# Tuning an antibody against a bacterial transglycosylase SLT domain-containing protein

The target is a bacterial transglycosylase SLT domain-containing protein: MLGALLVIDAPPVHFERGQGVVTTDEEVAATRIAVGAALRAHLRDRRSALSEEETERVIEAVLRSSRRYELDPYLVTAVLIVESDARPWAESGKGAIGLMQVMPHMAEKLPISGNLATIESNVEAGCFILADNIRRLGEARGISSYFWGRRIRGVAYLQKVQRARERVRAARAG

The starting antibody Fv, numbered sequentially along each chain: VH: QVQLVQSGAEVKKPGASVKVSCKAFGYTFTRHRLHWVRQAPGQGLEWVGWIVPLLGKTRYAQKFQGRVTMTRDTSISTAYMELSRLRSDDTAVYYCARAESLVELWLVSWGQGTMVTVSS VL: DIQMTQSPSSVSASVGDRVTIACQASQYVDDYLNWYQQRPGKAPQLLIYKASSLQSGVPSRFSGSGSGTDFTLTINSLQPEDFATYYCQQDYGASDTFGGGTKLEIK

Structure prediction before any mutation:
Amino acid sequence: MLGALLVIDAPPVHFERGQGVVTTDEEVAATRIAVGAALRAHLRDRRSALSEEETERVIEAVLRSSRRYELDPYLVTAVLIVESDARPWAESGKGAIGLMQVMPHMAEKLPISGNLATIESNVEAGCFILADNIRRLGEARGISSYFWGRRIRGVAYLQKVQRARERVRAARAG
Amino acid sequence: QVQLVQSGAEVKKPGASVKVSCKAFGYTFTRHRLHWVRQAPGQGLEWVGWIVPLLGKTRYAQKFQGRVTMTRDTSISTAYMELSRLRSDDTAVYYCARAESLVELWLVSWGQGTMVTVSS
Amino acid sequence: DIQMTQSPSSVSASVGDRVTIACQASQYVDDYLNWYQQRPGKAPQLLIYKASSLQSGVPSRFSGSGSGTDFTLTINSLQPEDFATYYCQQDYGASDTFGGGTKLEIK
């Protein structure tokens, strides 16, 4: 648990206290590059209609919300890819919406401002839920619960997410 | 052990304001929503609203919009509910209650309640 | 807001009886329906969450069922400590709402 006050707001709040060294500018830049490279490779492979301006908005939303909710940005990118193929217009047969596939009724219960159909609000809503799952259940079960809810009945989703996460990390190296 | 300890009973005149406190023990204050629920004498439970202590964001039942303010101080794990322009039908026991998490909202722990009496 | 209607408003029963309490939502709430028990002069306590899941420490004579709009709390073999008021509550929509309560009295 964070011993200091948890600071969730992104700009203009910039500090994290507690465990470990924060090398903010260099680490943020390297992370942005890796997230961007992985996202663009995926979008190219899927022949996505997402514009470069929208792609930059997705990258920024991932970085901002992962920082705000203390999530691994490579994990957030992975979930976004698995849930929607990184398509902000995605909608499931059960009505899940957007990059992180958030149900509309859940949006009404979340303390997230803005239209759930937008890139920024959808990523933030998804991260809020994912972070709550992970804090409650630990990382593996928290990731699984994003798909399964309360009763986790298999490992396939977790495996997909972890494979995607490793591909995002590899984009940093190469 | 989880415990929510509320401030003591209040007697107020119509038109005044009341501020009830709820101090949390035994859990991480920022990992759970806190709800306020009231109960008029002999009546049922009525949801007043919630606060997300992590963010300070709130949601209020429509009938209380404009009269209720929920705040918190995370440094002392304490939430507050202030109700203004009191009327006699605001006489009730006011409970704070902890949700299961930030996303799962069933109310797993309840304070002892604070009686607020509004009389002329 | 989603309105919750409980029936009956009160019921008289004896120790050992089986009692059912109904709760109906004015619109779809999936399984986002919770049940609370309130003894006189005490704060409410959670019995059942998400329609049918028993809260830790709640005796197995309590059970919940239903989804969508129609829900039931069942108490098998009533005990003296079960004489209380029972509330359903939905947490599906933007506002939480409670049913009007069902008072369970000793016959």

Every structure and binding effect described here is computed rather than measured.

## 1. What happens with aspartate in place of heavy Leu54 and threonine in place of light Tyr92?

Prediction: The calculation disfavors this mutant. Threonine gives up the tyrosine's packing against target His105, while heavy position 54 has no lasting contact either way. Salt bridges appear elsewhere, to target Glu108 and Lys109, but apparently fail to compensate.

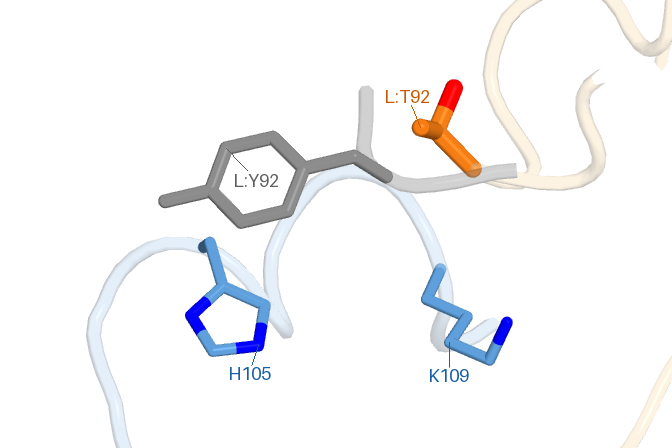
Threonine (orange) in place of light Tyr92 (gray), with target His105 and Lys109 (blue). Dashes in these pictures mark polar contacts in a single prediction; a bond that most other predictions lack is treated as absent in the text.

## 2. What about phenylalanine in place of heavy Leu55 and tyrosine in place of light Asp91?

Prediction: Computed affinity is far lower than for the starting design. Heavy Leu55 normally rests against target Pro111 and Phe128, and the backbone of light Asp91 hydrogen-bonds to target Lys109. The rings may be too bulky, but the mutant has no reliable pose to inspect.

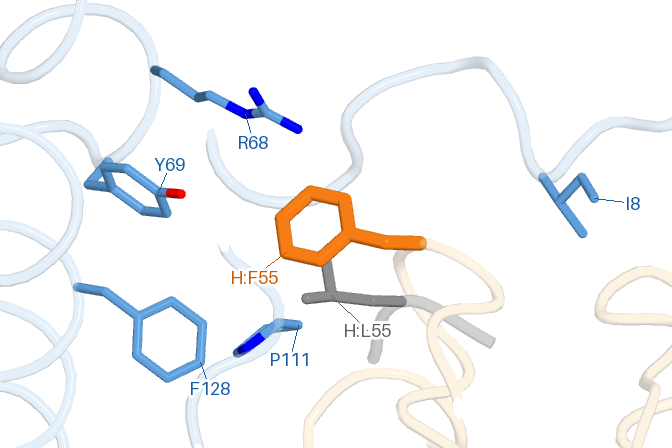
Phenylalanine in place of heavy Leu55, with target Tyr69, Pro111 and Phe128.

## 3. How do serine in place of heavy Arg31 and leucine in place of heavy Glu104 fare?

Prediction: The pair is predicted to improve binding and becomes the running best. Serine only grazes target Arg135, where arginine packed against a like charge. Leucine settles against target Arg136, which glutamate hardly reached. Less repulsion, better packing or both could be responsible. Target Lys109 also gains bonds to light Gly93 and Asp96.

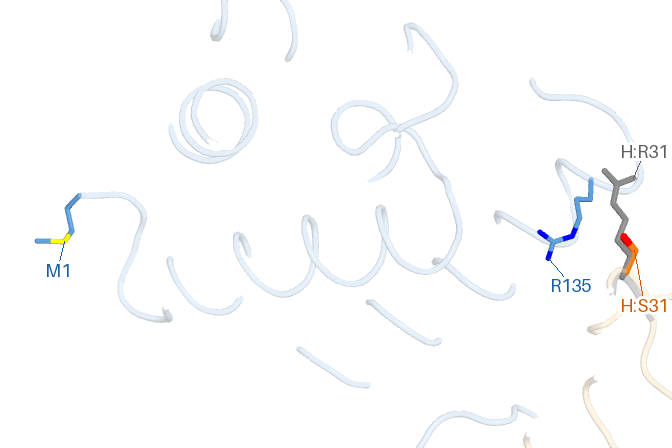
Serine in place of heavy Arg31, with target Met1 and Arg135.

## 4. What follows from phenylalanine in place of heavy Leu54 and tyrosine in place of heavy Leu105?

Prediction: This mutant is predicted to bind more weakly than the running best. Heavy position 54 trades a glancing contact with target Arg135 for packing against target Tyr69, and heavy position 105 stays against target Lys109. These contacts do not explain the decline.

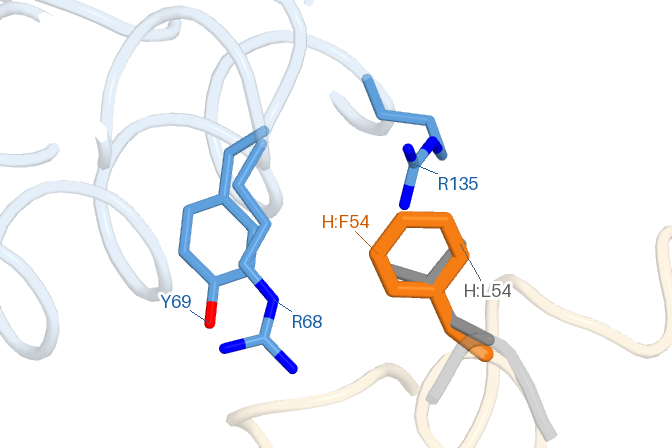
Phenylalanine in place of heavy Leu54, with target Arg68, Tyr69 and Arg135.

## 5. What do lysine in place of heavy Arg33 and arginine in place of light Ala94 do?

Prediction: Together they are predicted to be damaging. Lysine keeps the hydrogen bond to the backbone of target Lys109, and arginine turns alanine's packing against target Glu108 into a salt bridge. Both look reasonable, leaving the cause unclear.

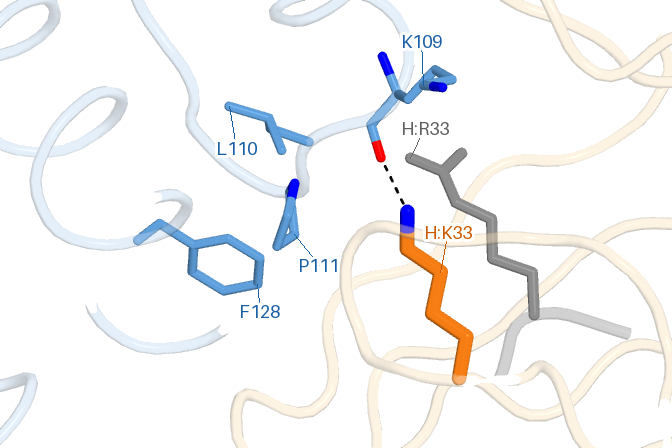
Lysine in place of heavy Arg33, with target Lys109, Pro111 and Phe128.

## 6. How about phenylalanine in place of both heavy Val103 and light Tyr92?

Prediction: The calculation strongly disfavors the pair and cannot place the antibody with confidence. Heavy Val103 normally nestles against target Phe128, Ile129 and Asp132, its backbone bonding to that aspartate. A ring might crowd this spot, although light Tyr92, beside target His105, also loses its hydroxyl.

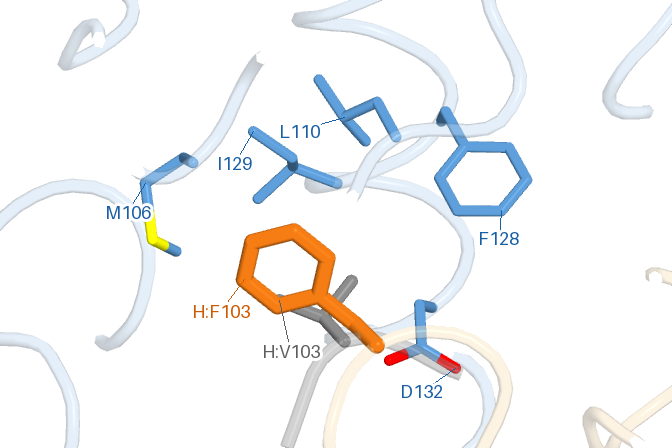
Phenylalanine in place of heavy Val103, with target Phe128, Ile129 and Asp132.

## 7. What comes of histidine in place of heavy Leu102 and serine in place of light Asp31?

Prediction: These mutations are predicted to impair binding severely, and no dependable pose emerges. In the running best, heavy Leu102 lies against target Phe128 and Asp132, while light Asp31 lacks a stable contact. The more polar histidine is therefore the likelier, though unproven, cause.

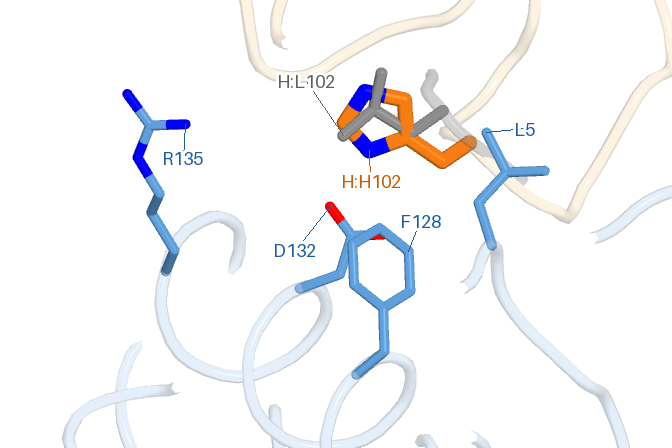
Histidine in place of heavy Leu102, with target Phe128, Asp132 and Arg135.

## 8. What happens with tryptophan in place of heavy Arg59 and valine in place of heavy Leu104?

Prediction: Modelled affinity is lower. Valine still meets target Arg136, but tryptophan forfeits arginine's hydrogen bond to the backbone of target Glu108. Light Gly93 and Asp96 also release target Lys109. These losses may outweigh new light-chain contacts with target Met106 and Arg150.

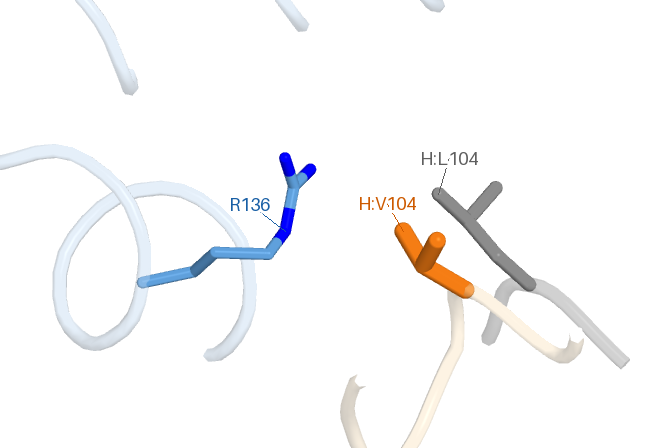
Valine in place of heavy Leu104, with target Arg136.

## 9. How do aspartate in place of light Lys50 and glutamate in place of light Gly93 fare?

Prediction: The pair is predicted to be tolerated, with little change, so the running best stands. Aspartate forms a salt bridge with target Arg150, which lysine only brushed. Meanwhile, target Lys109 loses its hydrogen bond to light position 93 and its salt bridge to light Asp96. Gains and losses may cancel.

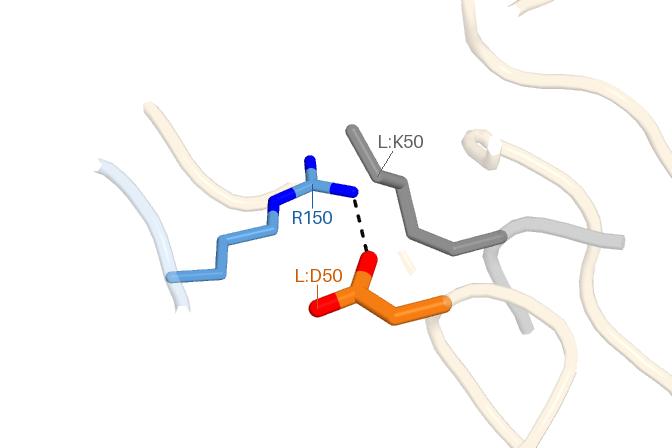
Aspartate in place of light Lys50, with target Arg150.

## 10. What about phenylalanine in place of heavy Leu102 and arginine in place of light Gly93?

Prediction: The mutant is predicted to bind far more weakly. Phenylalanine keeps leucine's contacts and adds target Arg135. Arginine pairs with target Glu108, while target Lys109 loses the same bonds as in mutant 9. Since that mutant is tolerated, those losses alone hardly explain so large a drop.

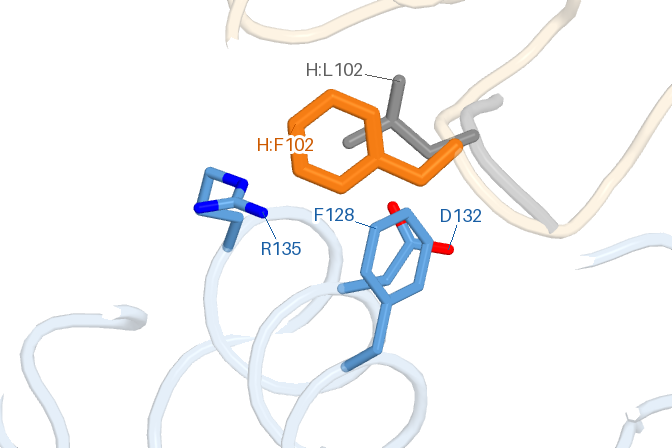
Phenylalanine in place of heavy Leu102, with target Phe128, Asp132 and Arg135.

## 11. What do leucine in place of heavy Trp50 and proline in place of heavy Arg59 do?

Prediction: They are predicted to be highly damaging, and the pose is uncertain. The mutations remove a ring that leans on target Pro111 and a side chain that bonds to the backbone of target Glu108. Proline might also distort the antibody's own backbone.

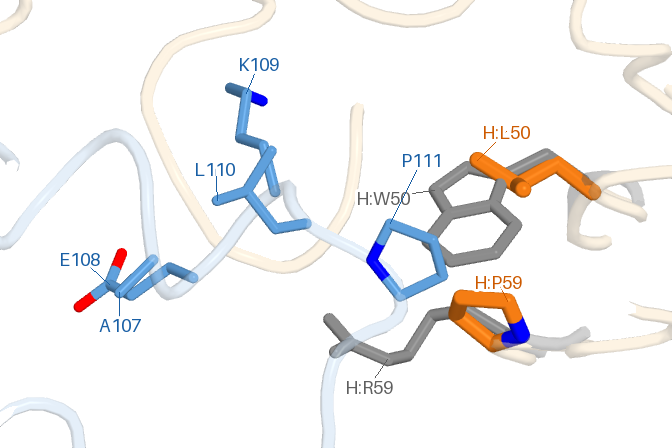
Leucine in place of heavy Trp50 and proline in place of heavy Arg59, with target Glu108 and Pro111.

## 12. What comes of tyrosine in place of heavy Leu105 and glutamate in place of light Lys50?

Prediction: The calculation favors this mutant, making it the running best. Tyrosine, like leucine, lies against target Lys109. Glutamate replaces a like charge near target Arg150 with packing and a salt bridge, and light Tyr32 also meets that arginine. The charge reversal plausibly helps, but neither mutation is tested alone.

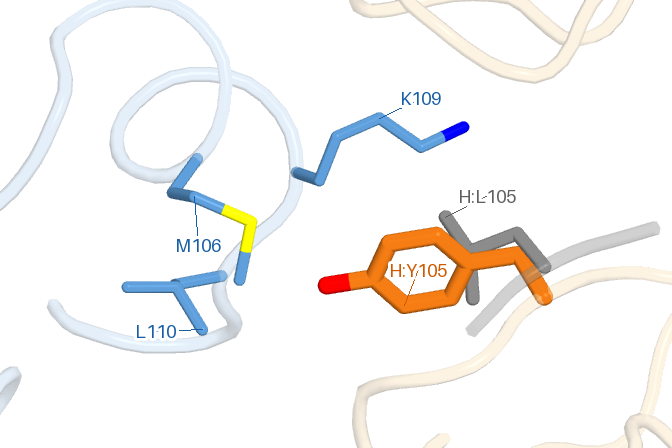
Tyrosine in place of heavy Leu105, with target Met106, Lys109 and Leu110.

## 13. How about aspartate in place of light Tyr32 and tyrosine in place of light Ser95?

Prediction: The mutant is predicted to bind more tightly, and both mutations carry forward. Light position 32 leaves target His105 and Arg150 for a salt bridge with target Lys109, while light position 95 remains without a lasting contact. Elsewhere, heavy Leu54 reaches target Tyr69, and the backbone of light Tyr92 bonds to target His105. These gains seem to outweigh bonds lost at light Asp31, Gly93 and Asp96.

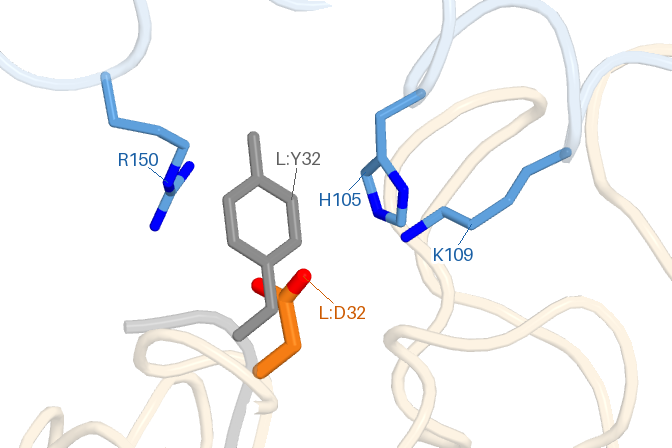
Aspartate in place of light Tyr32, with target His105, Lys109 and Arg150.

## 14. What follows from tryptophan in place of heavy Leu104 and leucine in place of light Tyr92?

Prediction: Computed affinity is much lower. Tryptophan still contacts target Arg136, and leucine contacts target His105 without the backbone hydrogen bond. The pose shifts, separating heavy Trp50, Leu54 and Leu55 from target Pro111, Tyr69 and Phe128, respectively. That lost packing may cost more than a new salt bridge between heavy Glu100 and target Arg136 returns.

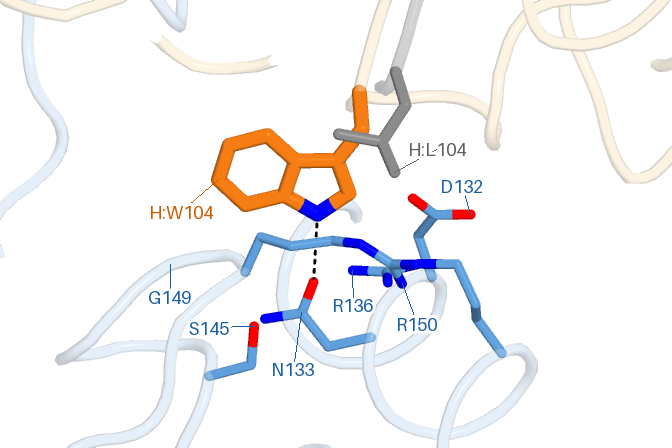
Tryptophan in place of heavy Leu104, with target Asp132, Arg136 and Arg150.

## What this target wants

The overall best is mutant 13, which also carries the mutations of mutants 3 and 12 and is predicted to bind far more tightly than the start: VH: QVQLVQSGAEVKKPGASVKVSCKAFGYTFTSHRLHWVRQAPGQGLEWVGWIVPLLGKTRYAQKFQGRVTMTRDTSISTAYMELSRLRSDDTAVYYCARAESLVLYWLVSWGQGTMVTVSS VL: DIQMTQSPSSVSASVGDRVTIACQASQYVDDDLNWYQQRPGKAPQLLIYEASSLQSGVPSRFSGSGSGTDFTLTINSLQPEDFATYYCQQDYGAYDTFGGGTKLEIK

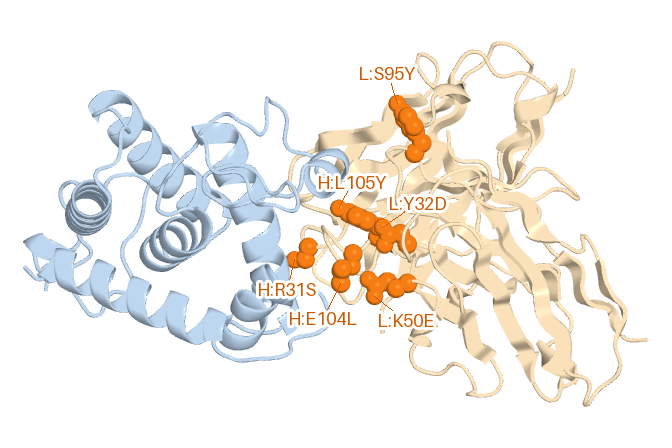
The final complex, with the target pale blue, the antibody pale orange and mutated side chains as orange spheres.

The predictions favor aliphatic side chains at heavy positions 102 to 104. Heavy Leu102 and Val103 cover target Phe128 and bond through their backbones to target Asp132, while heavy Leu104 meets target Arg136. They also favor keeping heavy Trp50 and Leu55 around target Pro111, heavy Arg33 and Arg59 on the target backbone, and light Tyr92 against target His105.

Near the target's positive charges, the favored design has acids at light positions 32 and 50, facing target Lys109 and Arg150, and a small, neutral heavy Ser31 beside target Arg135.

The calculations argue against rings at heavy positions 55 and 102 to 104, and against assuming that any extra salt bridge helps. Because the mutations come in pairs, each single-position preference remains an inference.